Nanobody mutants against a bacterial ribonuclease HI family protein

Target, a bacterial ribonuclease HI family protein: MITAYFDGGARSNPGPAGYGVYIVDDLGNVLAELHGSLGIATNNVAEYSGLIAALQWAIDHDVTALTVKGDSLLIIEQMRGNYKVKNEGLKPLHMKARLLVMQIGNVAFQHVPREQNKDADRLSNVGMDDNP

Starting nanobody (VHH): QVQLQESGGGLVQAGGSLRLSCAASGRSISTYSMGWFRQAPGKEREFVAAVNWSGGSTYYADSVKGRFTISRDNAKNTVFLQMNSLKPEDTAVYYCAGTDLSEPIAARILYDYWGKGTQVTVSS

This is the structural model for those sequences.
Amino acid sequence: MITAYFDGGARSNPGPAGYGVYIVDDLGNVLAELHGSLGIATNNVAEYSGLIAALQWAIDHDVTALTVKGDSLLIIEQMRGNYKVKNEGLKPLHMKARLLVMQIGNVAFQHVPREQNKDADRLSNVGMDDNP
Amino acid sequence: QVQLQESGGGLVQAGGSLRLSCAASGRSISTYSMGWFRQAPGKEREFVAAVNWSGGSTYYADSVKGRFTISRDNAKNTVFLQMNSLKPEDTAVYYCAGTDLSEPIAARILYDYWGKGTQVTVSS
């Protein structure tokens, strides 16, 4: 079982933004630590960017079953199909994430408290601080 | 699907200039935000510049700000990167990329359409 944690944030909303992804297996091995900078963006754009990075990593590594965890209830529930995506700026990101899920095949989404998402949060701060 | 083809790369002396072009085919880019990325040997692909669909909003990496200018000509379905005051550190393969997001954005993972790249080599 492979689990990917994602997070994203901005230093102002909008502001210098970044994302982080922390990927582990069920033996406790760290498979990846990903991060990236977005330039100026909102928190929700940064969160979706982290999700997309996690899903793309799974595709790149031929992973066909993945548990994805994040501390954004909005994004987790949008991906689970329980919340509609009303924000026009988020619709393209949601669609991209949905297409990546279809390519992987077996993806489960779980909301976690912020305290259980510390590694992805740390990596998102690296992304925010490395803004070009 | 949109297909992107870069041109205008080559060998240039430090302090010189080059203009890269990115011709799009298959679909109009007039609704896409466009960007330039570059990849030096042994390094990860890094953001250079981005421009929104209309050309009205741009964003640049700090390492190129003031030296490089991104622009677009939607009538010709083409994006440009004017590179001035070139340094050896600018040596890389340069890639054109497109996304349907409304703002210019630096994150490589958010770009869906990519060109094949063009080599730029800046000699001392």

The site on the target combines strand residues Y19 and S37 to A41, helix residues V45, S49, I52, A53, Q56, G89, P92, L93 and K96, and the end of the chain at N131 and P132. Numbering is sequential along each chain and follows no antibody scheme. All structures here are models of the complex, and all binding outcomes are predictions drawn from them, not measurements. Each mutant is built on and compared with the reference, the best design up to that point, beginning with the starting nanobody.

A107V, in the nanobody's CDR3, is predicted to destabilize the complex. A107 rests against target L38, whereas the valine mutant cannot be placed reliably. Valine branches close to the backbone and may need more room than this spot offers.

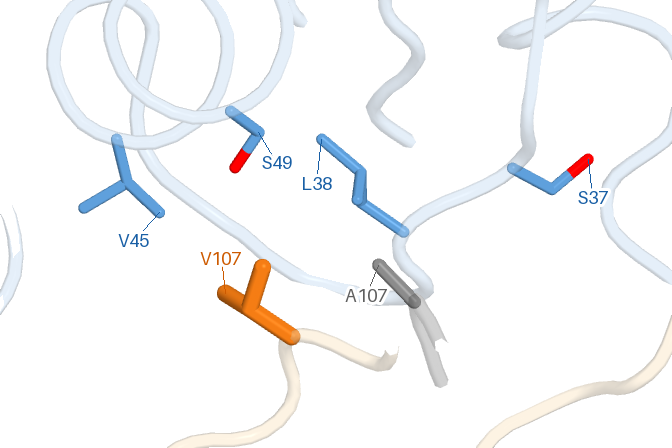
A107V near target S37, L38, V45 and S49, with the old side chain gray, the new one orange and target residues blue. The close-ups each come from a single predicted structure, whose polar contacts are dashed; the text goes by what most predictions agree on, which may be fewer bonds.

With I109V, also in CDR3, the nanobody is predicted to bind more weakly. I109 lies against target Y19, I52, A53 and Q56, between a strand and a helix. Valine leaves the binding position uncertain, which suggests that being one carbon shorter keeps it from filling this largely nonpolar patch.

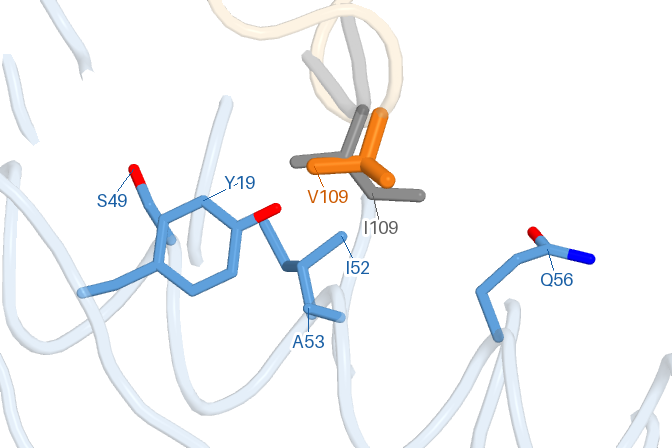
I109V with target Y19, I52, A53 and Q56.

The CDR3 mutation L110T is predicted to be harmful. Leucine contacts target S49 and L93, but no dependable complex emerges with threonine. Shorter and more polar, it probably covers L93 less well.

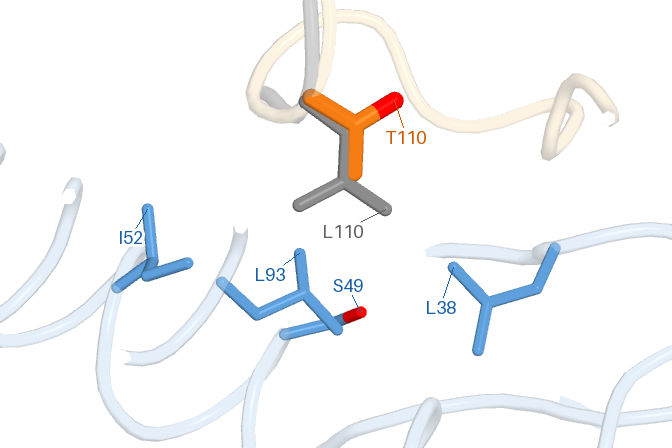
L110T laid onto the reference pose, with target S49, I52 and L93.

I105M is predicted to weaken binding. In this reference, CDR3 residue I105 only grazes target L38, so contacts say little about why the mutant's placement becomes doubtful. Flexible methionine may support the loop less well than branched isoleucine.

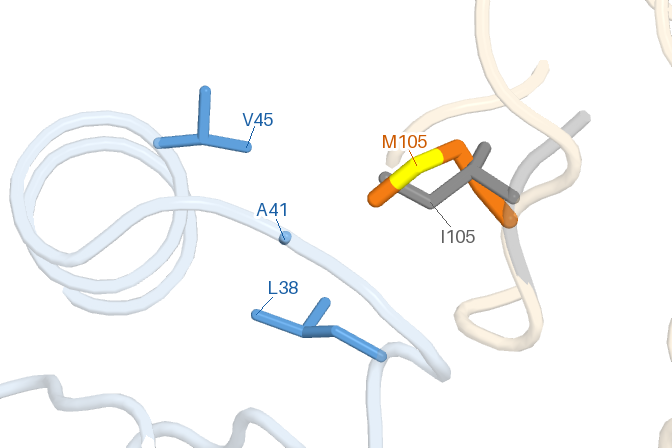
I105M near target L38, A41 and V45.

I109P is predicted to destabilize the complex. The isoleucine's packing on target Y19, I52, A53 and Q56 gives way to an unsettled model. Proline has less reach, lacks a backbone NH and restricts the loop's shape, any of which could contribute.

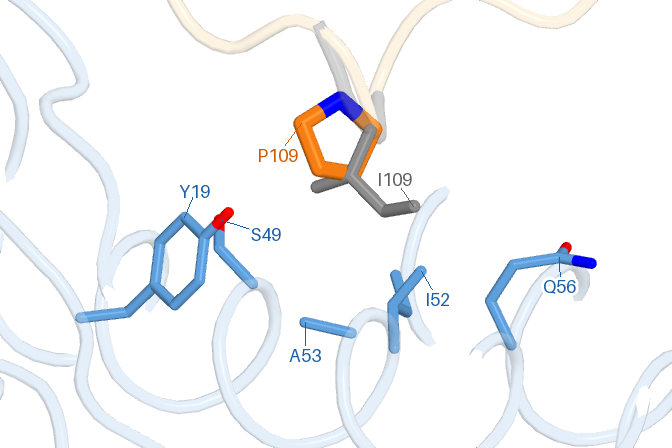
I109P laid onto the reference pose, with target Y19, I52, A53 and Q56.

The CDR3 mutant S102K is predicted to bind much more tightly, and it becomes the reference. Neither serine nor lysine touches the target consistently, so direct contacts do not explain the gain. An effect on loop conformation or overall charge is possible.

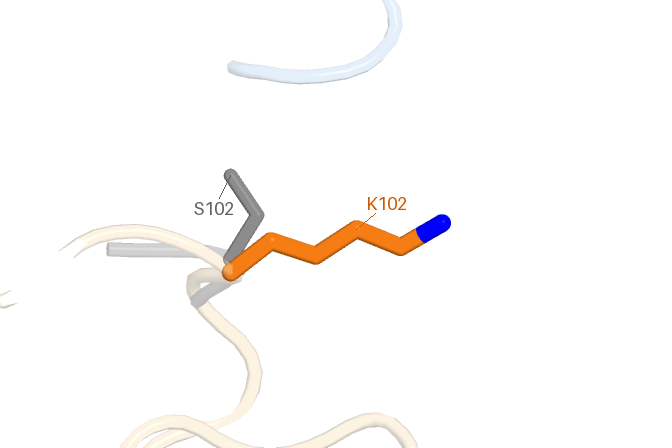
S102K, with no target residue close enough to be drawn.

Together, S28T/A106M are predicted to be harmful. Position 28, in CDR1, has no lasting target contact with either residue. In CDR3, A106 touches target L38 and P132 and forms a backbone-to-backbone hydrogen bond with L38. Methionine extends the packing to S37 and G39 but loses that bond. Elsewhere, nanobody Y59 gains a hydrogen bond to the P132 backbone and leaves target I40, while framework F47 loses its packing on P132 and D62 its backbone bond to it. The larger side chain may displace the binder, though the two mutations are not tested separately.

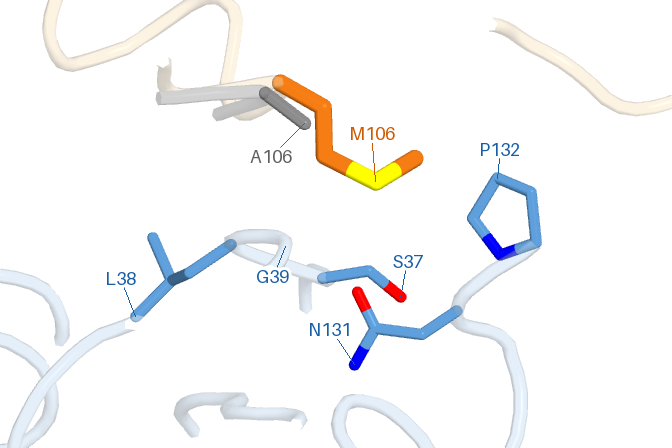
A106M with target S37, L38, G39 and P132.

L101F, in CDR3, is predicted to stabilize the complex and is carried forward. Leucine contacts target L93 in this reference, and phenylalanine reaches both L93 and V45. The broader ring plausibly covers more of this hydrophobic helical surface. Nanobody Y59 also gains a hydrogen bond to the backbone of target P132, as D62 loses its own.

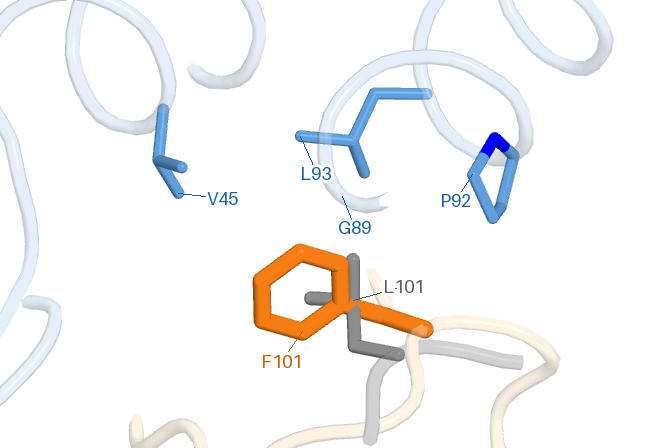
L101F with target V45, P92 and L93.

For I105V, much weaker binding is predicted. I105 by now sits firmly on target L38, and valine only brushes it. Together with the methionine result, this suggests that both the length and the shape of isoleucine matter here.

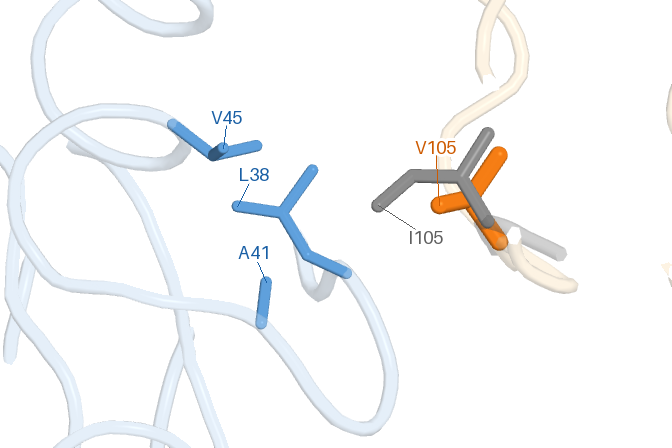
I105V near target L38, A41 and V45.

Y59R/D100E is predicted to destabilize the complex greatly. Y59, in CDR2, lies on target G39 and I40 and hydrogen-bonds to the P132 backbone, while D100, in CDR3, scarcely meets target P92. The double mutant has no trustworthy placement. Replacing a flat ring with a flexible, charged arginine is a plausible cause, but the longer acid at 100 could share the blame.

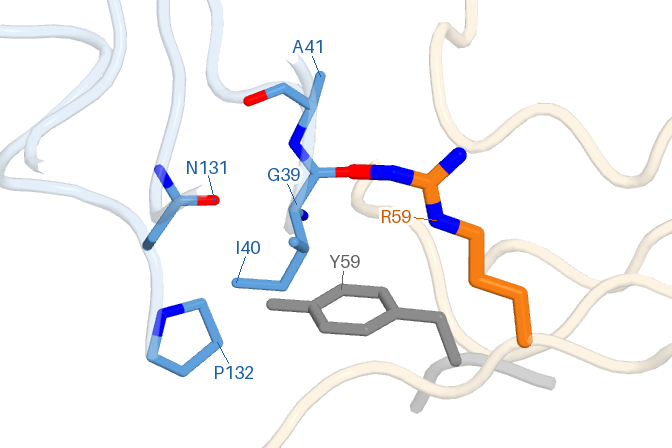
Y59R with target G39, I40 and P132.

L110F is predicted to be very harmful. Leucine here nestles against target S49, I52 and L93, and phenylalanine leaves the arrangement of the complex in doubt. Since the smaller threonine also scores a predicted loss, the space appears to suit a medium-sized aliphatic side chain.

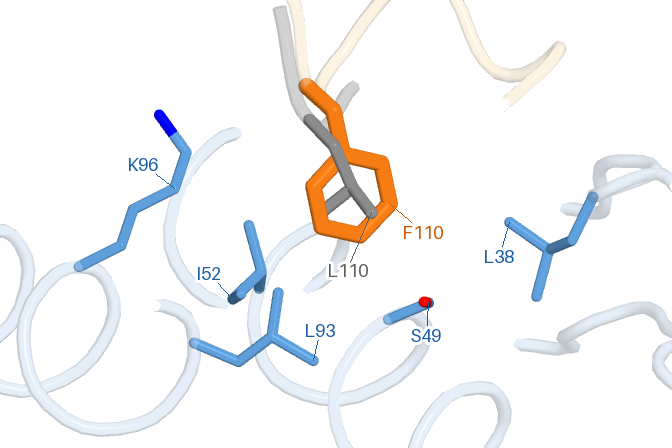
L110F with target S49, I52, L93 and K96.

With I109Y, the nanobody is predicted to bind far more weakly. Isoleucine contacts target Y19, A53 and Q56, while the tyrosine mutant finds no convincing fit. The ring is probably too bulky for a patch that seems to demand a particular shape.

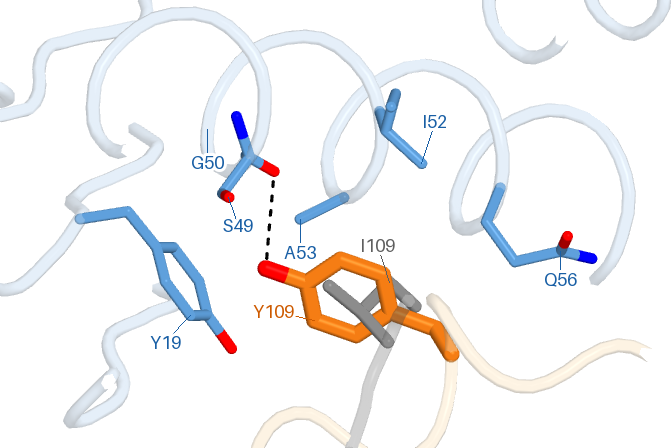
I109Y with target Y19, I52, A53 and Q56.

The pair F101M/I109T is predicted to be strongly destabilizing. It replaces the ring on target V45 and L93 along with the isoleucine on Y19, A53 and Q56, and the resulting model is unreliable. A short, polar residue at 109 is suspect given the other mutants there, but the effect cannot be assigned to either mutation.

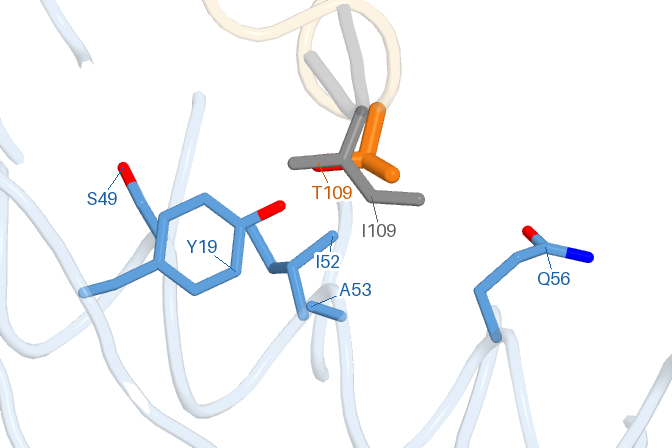
I109T with target Y19, I52, A53 and Q56.

D100S/F101Y is predicted to be helpful and becomes the reference. Serine only skims target P92, as aspartate does, and tyrosine keeps the phenylalanine's contacts with V45 and L93. These unchanged contacts do not account for the gain, which could come from removing a negative charge, adding a hydroxyl to the ring, or both.

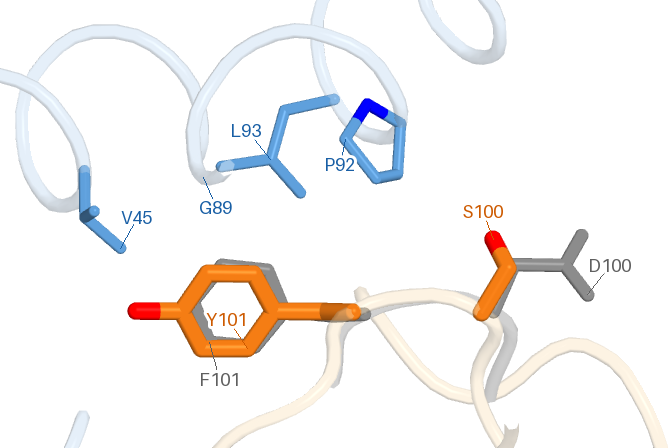
D100S/F101Y with target V45, G89, P92 and L93.

Y59I is predicted to weaken binding sharply. The tyrosine's packing on target G39 and I40 and its hydrogen bond to the P132 backbone are replaced by a faint touch on L38. Isoleucine has neither the flat face nor the hydroxyl, which suggests that hydrophobicity alone is not enough at this position.

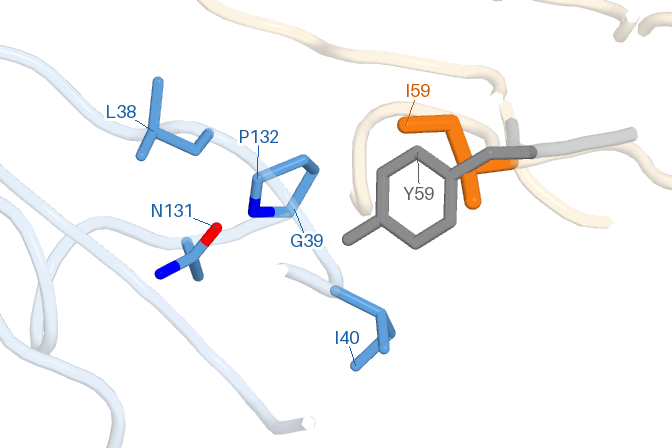
Y59I with target L38, G39, I40 and P132.

For Y101W, the prediction is a much less stable complex. Tyrosine lies on target V45 and L93, but the tryptophan mutant cannot be positioned with confidence. Its fused rings may exceed the space that holds a single ring.

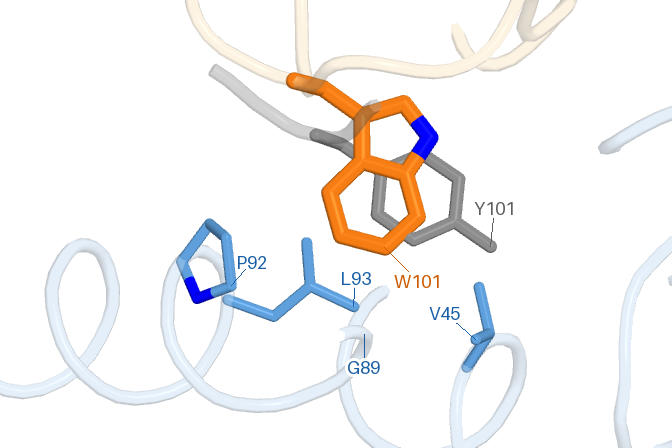
Y101W with target V45, G89, P92 and L93.

Y101L/L110F is predicted to bind far more weakly. It removes the ring from target V45 and L93 and puts one where leucine meets S49, I52 and L93, leaving no well-defined complex. Moving the bulk does not appear to compensate, in line with the earlier predictions favoring phenylalanine over leucine at 101 and the reverse at 110.

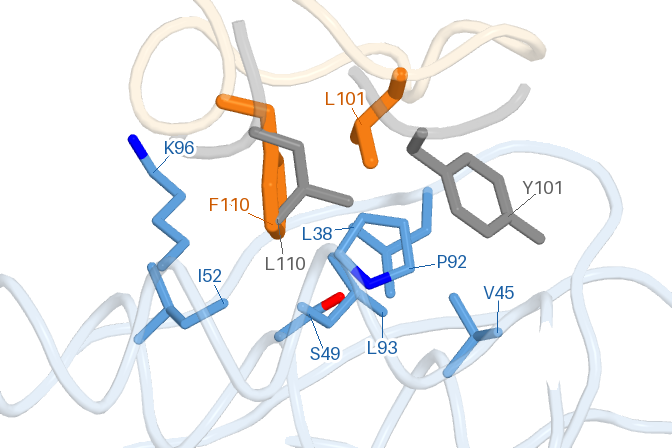
Y101L/L110F with target V45, S49, I52 and L93.

The best design overall carries D100S/L101Y/S102K relative to the start. It is predicted to bind much more tightly than the starting nanobody, and its interface is modeled with confidence.

Final nanobody: QVQLQESGGGLVQAGGSLRLSCAASGRSISTYSMGWFRQAPGKEREFVAAVNWSGGSTYYADSVKGRFTISRDNAKNTVFLQMNSLKPEDTAVYYCAGTSYKEPIAARILYDYWGKGTQVTVSS

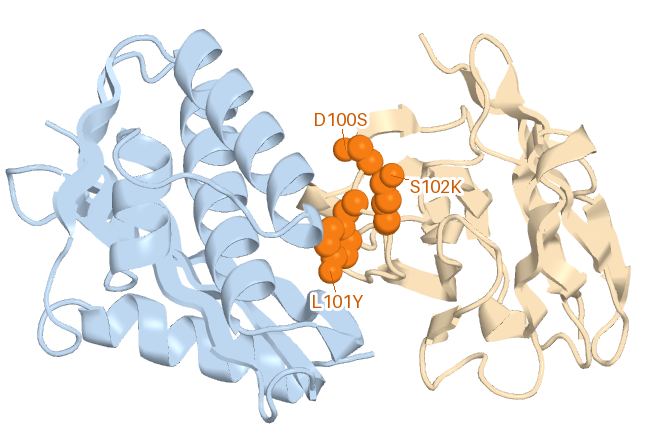
The whole final complex, with the target pale blue, the nanobody pale orange and the side chains that differ from the start as orange spheres.

Against this target, the predictions favor a CDR3 with closely fitted, mostly nonpolar side chains. Isoleucine at 109 suits target Y19, A53 and Q56, leucine at 110 suits S49, I52 and L93, and a single aromatic ring at 101 spans V45 and L93. Target L38 is best met by isoleucine at 105 and alanine at 107, alongside A106 and its backbone hydrogen bond. In CDR2, tyrosine at 59 supplies both a ring for target G39 and I40 and a hydrogen bond to P132. Lysine at 102 is favored despite lacking steady contact, and serine at 100 is supported only in combination with Y101. The salt bridge from nanobody D112 to target K96 and the packing of framework F47 and D62 on P132 complete the modeled interface, though these positions are never mutated.

The predictions argue against smaller or aromatic replacements at 109 and 110, valine or methionine at 105, extra bulk at 107, tryptophan at 101 and loss of the tyrosine at 59. More tentatively, they also disfavor enlarging A106 at the expense of its backbone bond to target L38.